# Nanobody side chains at a modelled interface with Cas2

## The starting design and its pose

The starting design was a 126-residue nanobody (VHH) modelled against the CRISPR-associated endoribonuclease Cas2, with all three CDR loops in contact. Residues are numbered sequentially along each chain, without an antibody numbering scheme.

Target sequence: MWVLVLFDLPTETAEERKIYSKFRKRIMKDGFSMFQFSIYLRHCASRENADVHIKRVKQILPERGHIGILCITDKQFGDMEIYYGTKKEEPPDIGQQLEMF

Starting design: QVQLQESGGGLVQAGGSLRLSCAASGRSVEYDPVGWYRQAPGKEREFVATIIPGDRTIYADSVKGRFTISRDNAKNTVYLQMNSLKPEDTAVYYCAAGEDVVGPDELRDASAYDYWGQGTQVTVSS

Predicted complex (target, then binder):
Amino acid sequence: MWVLVLFDLPTETAEERKIYSKFRKRIMKDGFSMFQFSIYLRHCASRENADVHIKRVKQILPERGHIGILCITDKQFGDMEIYYGTKKEEPPDIGQQLEMF
Amino acid sequence: QVQLQESGGGLVQAGGSLRLSCAASGRSVEYDPVGWYRQAPGKEREFVATIIPGDRTIYADSVKGRFTISRDNAKNTVYLQMNSLKPEDTAVYYCAAGEDVVGPDELRDASAYDYWGQGTQVTVSS
């Protein structure tokens, strides 16, 4: 299973940017990785394991902004199509593999 | 608070290589964007490369294919391997950490980084 966290938090003030950073770091400490800006994902061994991590994210939600939480299967994740512009991507060169966002 | 200390600068001939190090102290930078910037005399500070959590990397076009950014989280250190150096790479190189960088455009924006090292001089002779 993969848990995806999608968020759009306010970042106009210094305090808002600190709230953004705190939330980002807390979910990363729970094993989420950045896929793209505002999109974080975690592999979970089971649905039960995914539910634990979803609950942890819910416990730390910021008071403002929009946050989506989605759980998908390994097959659904593997079927994800990734594009740079209109071309479907192969694995990038050294830098491109590390820049898939 | 984090403190950043660059090392590895020096004088090298064109076509040569250098490896810069950015040692962080005070706290871990494992979850922060850490980047390299450079400033040549009389020019504005210019983006070179950034590494973000998950070891994703972004490079300026002028260095892509020649420079490689990496990190060692156990040592709390970020590296810049500079190959095929050119005289136009001559600059003071700064390490920066951006606790509050919130978008991809900010990764290239020096004003978005909160912590800066003192810089290390790289001089490439022709």
């Amino acid at each position: 299973m993969w848990v995806l966290v999608l968020f759009d938090l306010p970042t106009e003030t210094a305090e808002e940017r600190k709230i953004y950073s705190k939330f980002r770091k807390r979910i990363m400490k729970d094993g989420f990785s950045m896929f793209q800006f505002s999109i974080y994902l975690r592999h979970c061994a089971s649905r039960e394991n995914a539910d634990v991590h979803i609950k942890r994210v819910k416990q730390i939600l910021p008071e403002r902004g929009h946050i989506g939480i989605l759980c998908i299967t390994d097959k659904q994740f593997g079927d994800m199509e990734i594009y740079y512009g209109t071309k479907k991507e192969e694995p990038p060169d050294i830098g491109q593999q590390l820049e898939m966002f | 608070q984090v403190q950043l200390q660059e090392s590895g600068g020096g004088l090298v001939q064109a076509g040569g290589s250098l490896r810069l190090s950015c040692a962080a102290s005070g706290r871990s930078v494992e979850y922060d964007p850490v980047g390299w910037y450079r400033q040549a005399p009389g020019k504005e500070r210019e983006f070179v490369a950034t590494i973000i959590p998950g070891d994703r990397t972004i490079y300026a076009d002028s260095v892509k294919g020649r420079f490689t950014i990496s990190r060692d989280n156990a040592k709390n250190t970020v590296y810049l391997q500079m190959n095929s150096l050119k005289p136009e790479d001559t600059a003071v190189y700064y390490c920066a950490a951006g606790e509050d960088v919130v978008g991809p455009d900010e990764l290239r924006d020096a004003s978005a980084y909160d912590y800066w090292g003192q810089g290390t001089q790289v001089t490439v002779s022709s």

Binder Asp32, Glu99 and Asp100 faced a basic target helix bearing Arg17, Arg24 and Lys25, while binder Val102 lay against target Thr11, Arg17 and Tyr20. Binder Ile52 and Pro53 met target Met34 and Met28, respectively, and binder Pro104 and Leu107 rested on target Phe37.

All structures and outcomes came from computational prediction, and none was measured in the laboratory. Each step applied several swaps to the best design so far, called the current lead.

## The CDR loops around target Phe37 and the basic helix

In step 1, P53R/G103D reduced predicted binding. Binder Pro53 had rested on target Met28, and Gly103 had grazed target Phe37. Charged groups may have suited these nonpolar neighbours poorly, but the variant could not be placed reliably, leaving its contacts unknown.

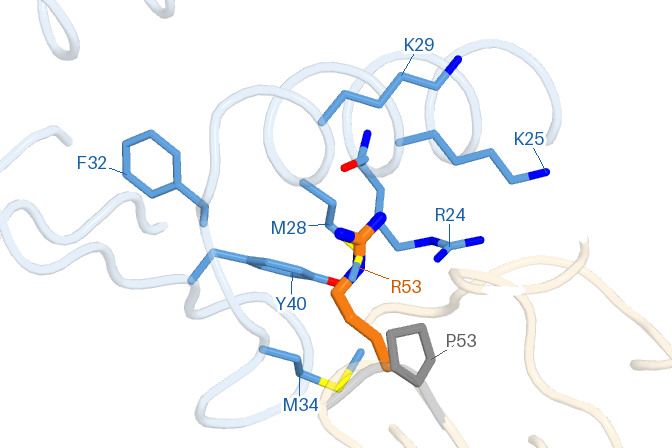
Binder swap P53R is overlaid on the earlier pose near target Met28 and Met34, with the old side chain gray, the new one orange and target residues blue. Throughout, dashed lines are the polar contacts of just the one model drawn; a bond that most other predictions lack is treated as absent in the text.

In step 2, V101I/G103S improved predicted binding, and the variant became the current lead. Binder Val101 had only brushed target Tyr20, whereas Ile101 packed against target Phe37 and made a backbone hydrogen bond to target Arg24. Binder Ser103 stayed as marginal as the glycine, and binder Asp100 gained a salt bridge to target Lys18. Isoleucine's extra carbon plausibly helped it reach the aromatic ring, although the swaps were not tested separately.

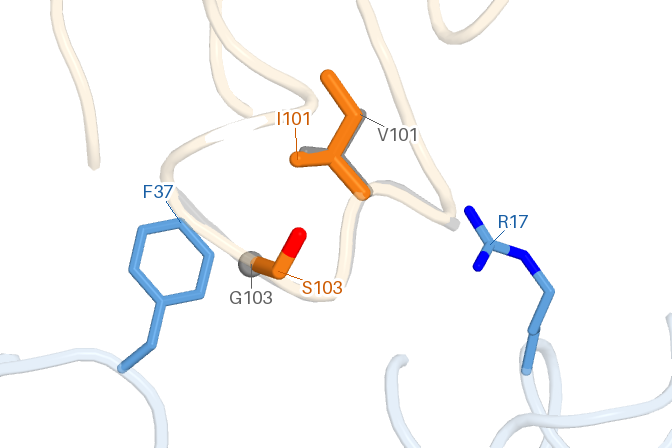
Binder swaps V101I/G103S are shown with target Arg17 and Phe37.

Step 3, R56Y/I58E/I101V/S103G, was strongly disfavored by the calculation. It undid both earlier swaps and changed binder Arg56 and Ile58, which had little or no target contact. No dependable pose emerged. Since the starting design had accommodated Val101 and Gly103, the CDR2 swaps may have contributed.

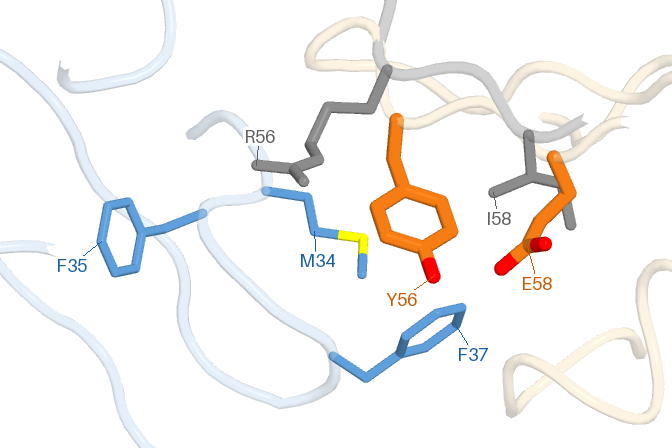
Binder swaps R56Y/I58E are shown with target Met34, Phe35 and Phe37.

With R27L/I101D in step 4, the modelled interaction got much weaker. Removing binder Arg27 should have eased repulsion from target Lys25, but aspartate at binder position 101 put a charge where isoleucine had covered target Phe37. That seemed the likelier cost, though the pose was too uncertain to confirm it.

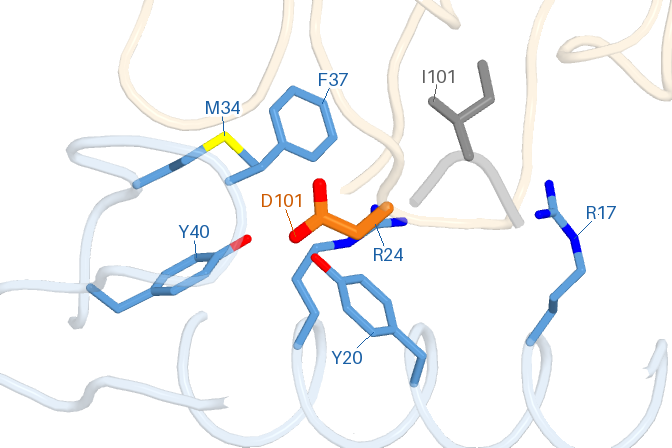
Binder swap I101D is overlaid on the earlier pose near target Tyr20, Arg24 and Phe37.

Step 5, R27D/E106W, left predicted binding essentially unchanged and was not kept. Binder Asp27 removed the like charge near target Lys25 without forming a lasting contact. Binder Trp106 lay against target Arg17 in place of the Glu106 salt bridge, while binder Asp100 switched its salt bridge from target Lys18 to Arg17. Gains and losses may have cancelled.

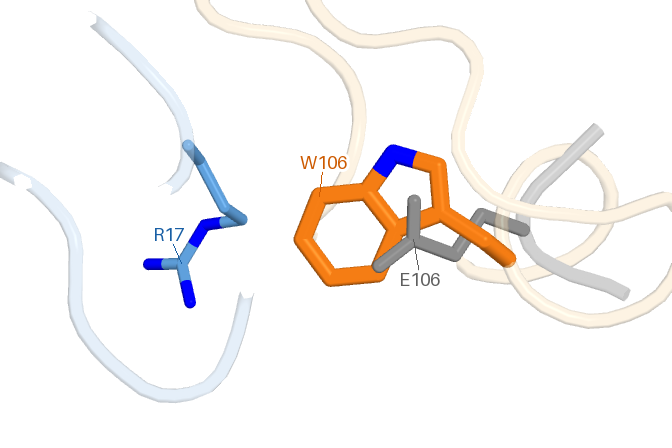
Binder swap E106W is shown with target Arg17.

In step 6, P53I/G54N/D100N/I101V was computed to be highly unfavorable. The swaps removed the binder charge paired with target Lys18, shortened the side chain on target Phe37 and altered the proline-glycine pair beside target Met28. Without a credible pose, these effects could not be separated.

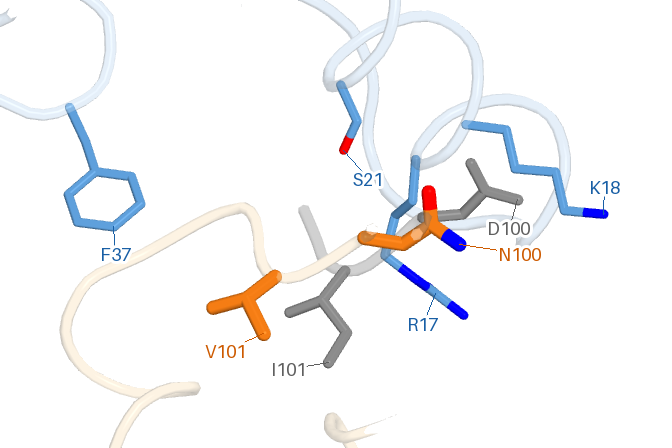
Binder swaps D100N/I101V are shown with target Arg17, Lys18, Ser21 and Phe37.

Step 7, I58K/I101V, greatly reduced predicted binding and gave no reliable pose. Binder Ile58 had made no stable contact, which pointed toward the loss of Ile101 packing against target Phe37. An indirect effect of the new lysine remained possible.

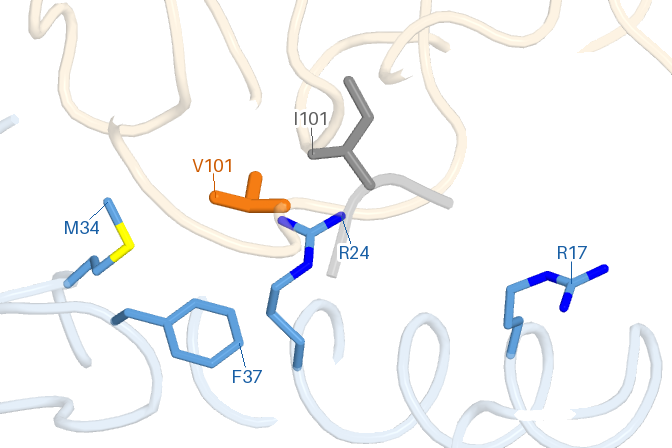
Binder swap I101V is shown with target Arg24, Met34 and Phe37.

## Contacts along the helix and the Met34 strand

The calculation strongly disfavored D32S/G54M in step 8. Serine could not retain the salt bridge from binder Asp32 to target Lys25, and methionine added bulk where binder Gly54 had skimmed target Met28. Either might explain why the variant found no convincing placement.

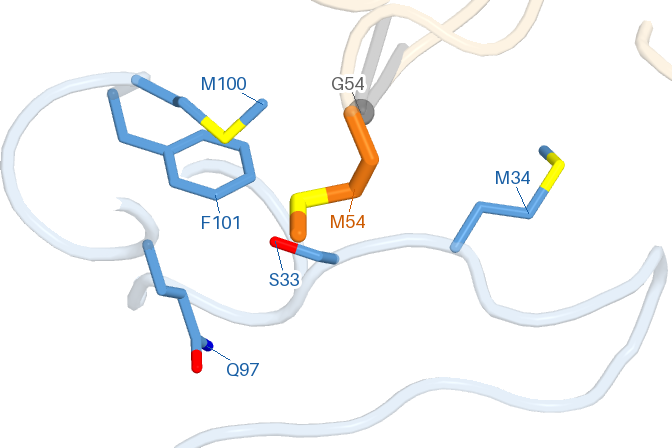
Binder swap G54M is overlaid on the earlier pose near target Ser33, Met34 and Gln97.

With G54N/D100L in step 9, the modelled interaction got stronger, and both swaps were carried forward. In a shifted pose, binder Leu100 packed against target Thr11, Arg17 and Tyr20, replacing the aspartate's polar bonds to Arg17, Lys18 and Ser21. Binder Asn54 lightly touched the target around Met34, which binder Arg56 now leaned on. Binder Val102 lost some packing, and Glu106 lost its salt bridge to target Arg17. This end of the helix appeared to accept nonpolar contact, perhaps through the tyrosine ring and the arginine's aliphatic stem. G54N had also been part of step 6, so its effect either depended on context or was outweighed there.

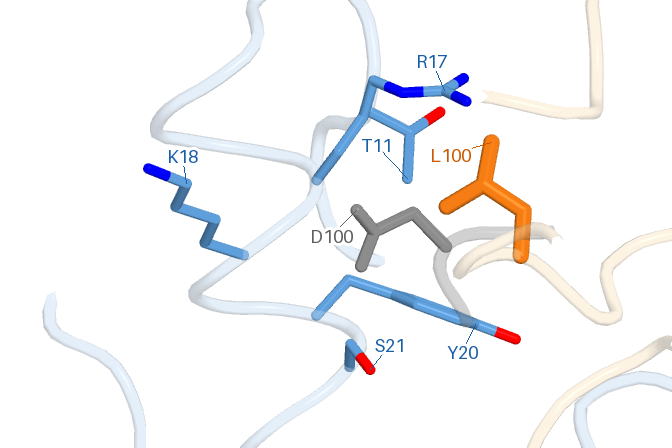
Binder swap D100L is shown with target Thr11, Arg17, Lys18, Tyr20 and Ser21.

Step 10, S28T/Y31E/S111D/A112S, was computed to be favorable and became the current lead. Binder Glu31 kept the tyrosine's backbone hydrogen bond to target Arg24 and its packing against Lys25 and Met28, but lost Lys29. The other three new residues made no persistent contact. As the pose moved, binder Asp32 gained a salt bridge to target Arg24, and binder Pro53 and Asn54 settled on target Met34 in place of Arg56. The added negative charge may have complemented the basic helix, though no swap was isolated.

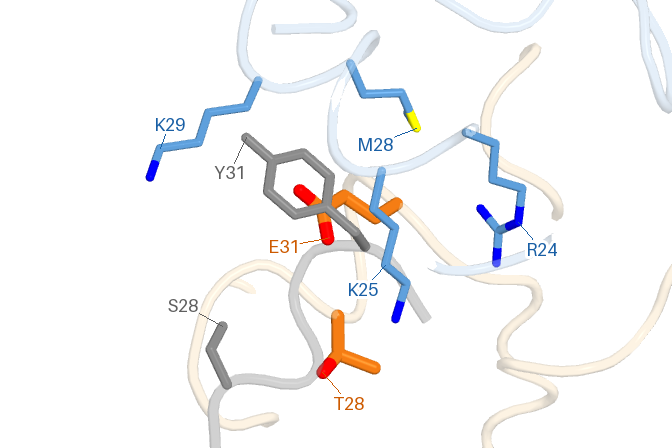
Binder swaps S28T/Y31E are shown with target Arg24, Lys25, Met28 and Lys29.

## CDR2 and the CDR3 tip on target Tyr20, Met34 and Phe37

In step 11, I52L/P53Q sharply reduced predicted binding. Binder Ile52 and Pro53 had lain against target Phe37 and Met34, respectively, and neither replacement held a contact. The pose shifted, and binder Glu31 lost its packing against target Lys25 and Met28. Because leucine preserved hydrophobicity, side-chain shape or the rigidity of proline probably mattered.

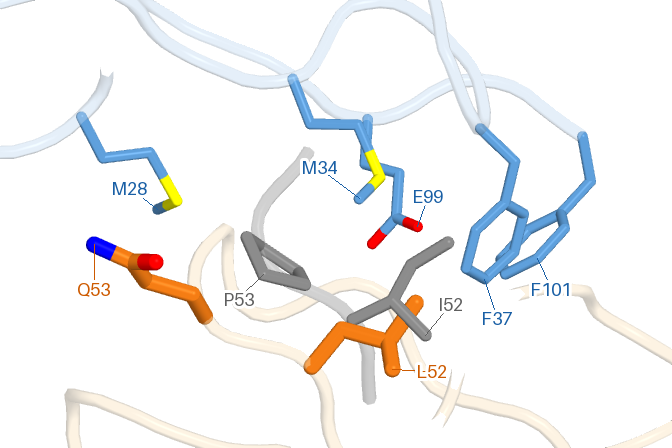
Binder swaps I52L/P53Q are shown with target Met28, Met34 and Phe37.

V102N/P104Y, in step 12, made the modelled interaction far weaker. Binder Asn102 hydrogen-bonded to target Tyr20 and Ser38 and still lay on Tyr20, but lacked valine's packing against Thr11 and Arg17. Binder Tyr104 stayed on target Phe37, while a change of pose drew binder Pro53 and Asn54 off target Met34. The new polar bonds apparently did not repay the lost nonpolar fit.

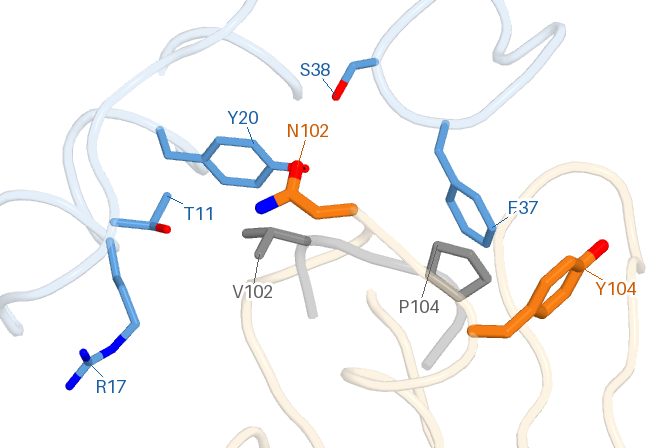
Binder swaps V102N/P104Y are shown with target Thr11, Arg17, Tyr20, Phe37 and Ser38.

Step 13, P53V/I101A/V102Y/P104F, was heavily disfavored by the calculation and yielded no trustworthy pose. All four original binder residues had packed against the target. Alanine may have left a gap beside target Phe37, and the new aromatic rings may have crowded sites that suited compact side chains.

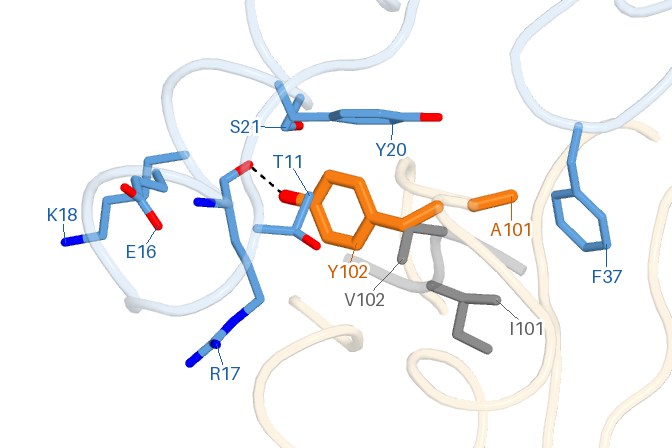
Binder swaps I101A/V102Y are shown with target Thr11, Arg17, Tyr20 and Phe37.

For D32I/I52H/N54R/V102T in step 14, predicted binding was greatly reduced. The swaps removed the binder carboxylate bridging target Arg24 and Lys25 and made two packing residues more polar. They also replaced binder Asn54, which had hydrogen-bonded to the backbone of target Phe35. The pose was unresolved, and any of these changes could have contributed.

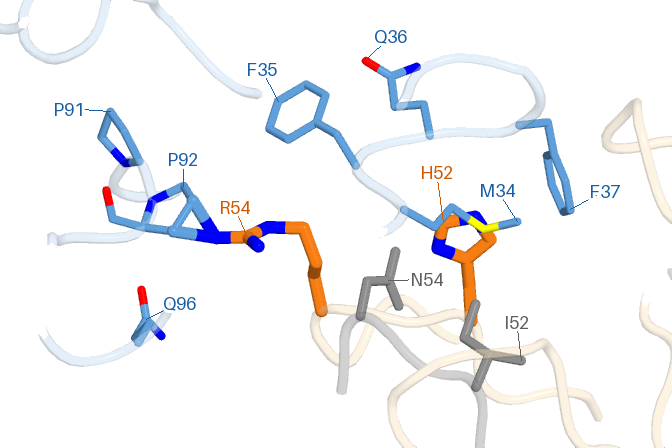
Binder swaps I52H/N54R are shown with target Met34, Phe35, Gln36 and Phe37.

Step 15, N54Y/I101Q, was computed to be very unfavorable. Tyrosine may have been too large for the asparagine's place by target Met34 and Phe35, while glutamine offered target Phe37 a polar amide in place of a hydrocarbon. No reliable structure was available to check either idea.

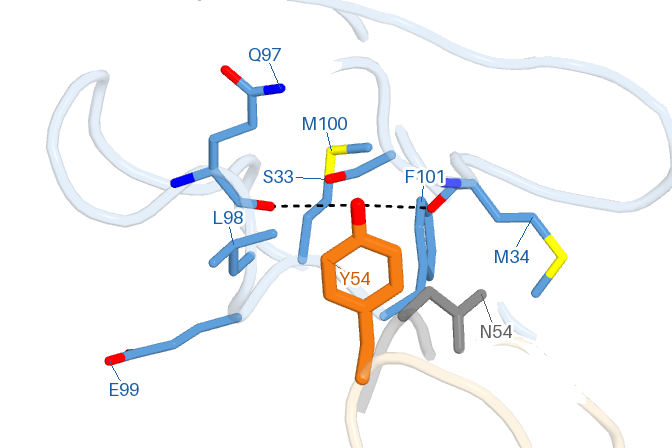
Binder swap N54Y is shown with target Ser33, Met34 and Gln97 through Phe101.

In step 16, D32V/P53E/N54K/S103Y made the modelled interaction much weaker and left the placement uncertain. Valine could not form the salt bridges of binder Asp32, and two charged side chains replaced those resting on target Met34. Binder Tyr103 also added bulk where serine had only skirted target Phe37, so several causes were plausible.

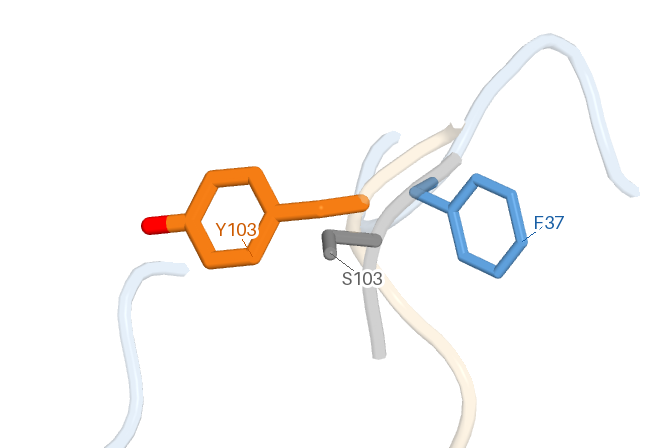
Binder swap S103Y is overlaid on the earlier pose near target Phe37.

The calculation strongly disfavored P53L/P104L in step 17. The two binder prolines had sat on target Met34 and Phe37, and the variant had no well-defined pose. Leucine is also nonpolar, which suggested that at least one proline mattered for its compact ring or its restraint of the loop.

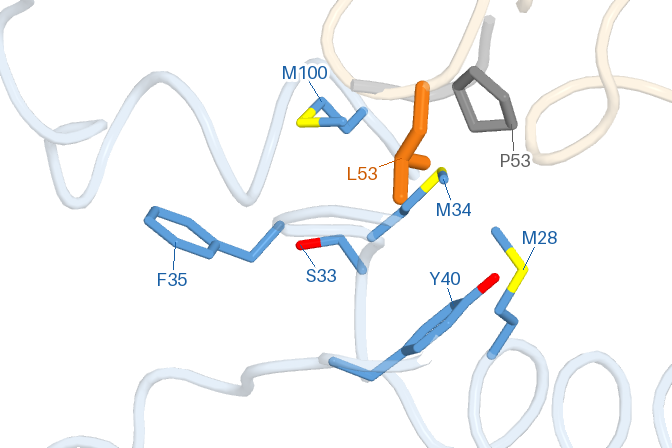
Binder swap P53L is overlaid on the earlier pose near target Met28, Met34 and Phe35.

## The whole interface

The best design overall came from step 10 and carried S28T/Y31E/G54N/D100L/V101I/G103S/S111D/A112S. Its predicted binding was greatly improved over the start, and its interface was modelled with confidence.

Final design: QVQLQESGGGLVQAGGSLRLSCAASGRTVEEDPVGWYRQAPGKEREFVATIIPNDRTIYADSVKGRFTISRDNAKNTVYLQMNSLKPEDTAVYYCAAGELIVSPDELRDADSYDYWGQGTQVTVSS

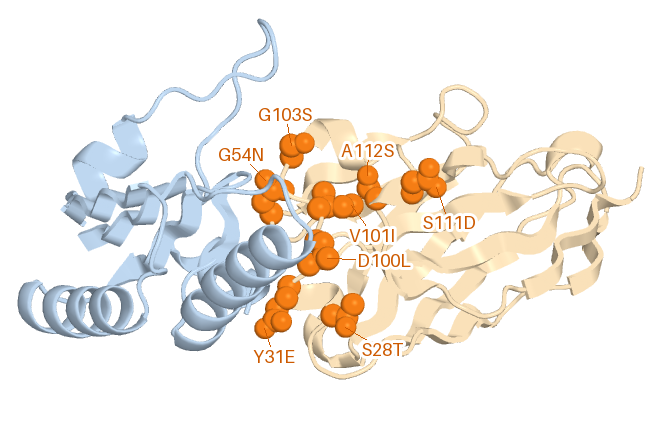
The final complex is shown with the target pale blue, the binder pale orange and the side chains that differ from the start as orange spheres.

Because swaps always came in groups, the preferences of individual positions remained inferences. Opposite target Arg24 and Lys25, the predictions favored acidic binder residues: Asp32 bridged both, Glu99 bridged Lys25, and Glu31 lay alongside. Binder Glu106 and Arg56 added salt bridges to target Arg17 and Glu89, respectively. Around target Arg17, Lys18 and Tyr20, the favored packing came from aliphatic side chains, namely binder Leu100 and the compact Val102.

On target Phe37, the predictions favored a nonpolar cluster of binder Ile52, Ile101, Pro104 and Leu107. On the neighbouring strand, they favored binder Pro53 and Asn54 against target Met34, with the asparagine also hydrogen-bonded to the backbone of target Phe35.

The changes to avoid, according to the predictions, were removing the charge of binder Asp32, shortening Ile101 or making it polar, making Val102 polar or aromatic, and placing a long or bulky residue at position 54. Every variant that replaced binder Ile52, Pro53 or Pro104 was also disfavored, even with nonpolar substitutes, which suggested that the modelled interface depended on shape as well as hydrophobicity.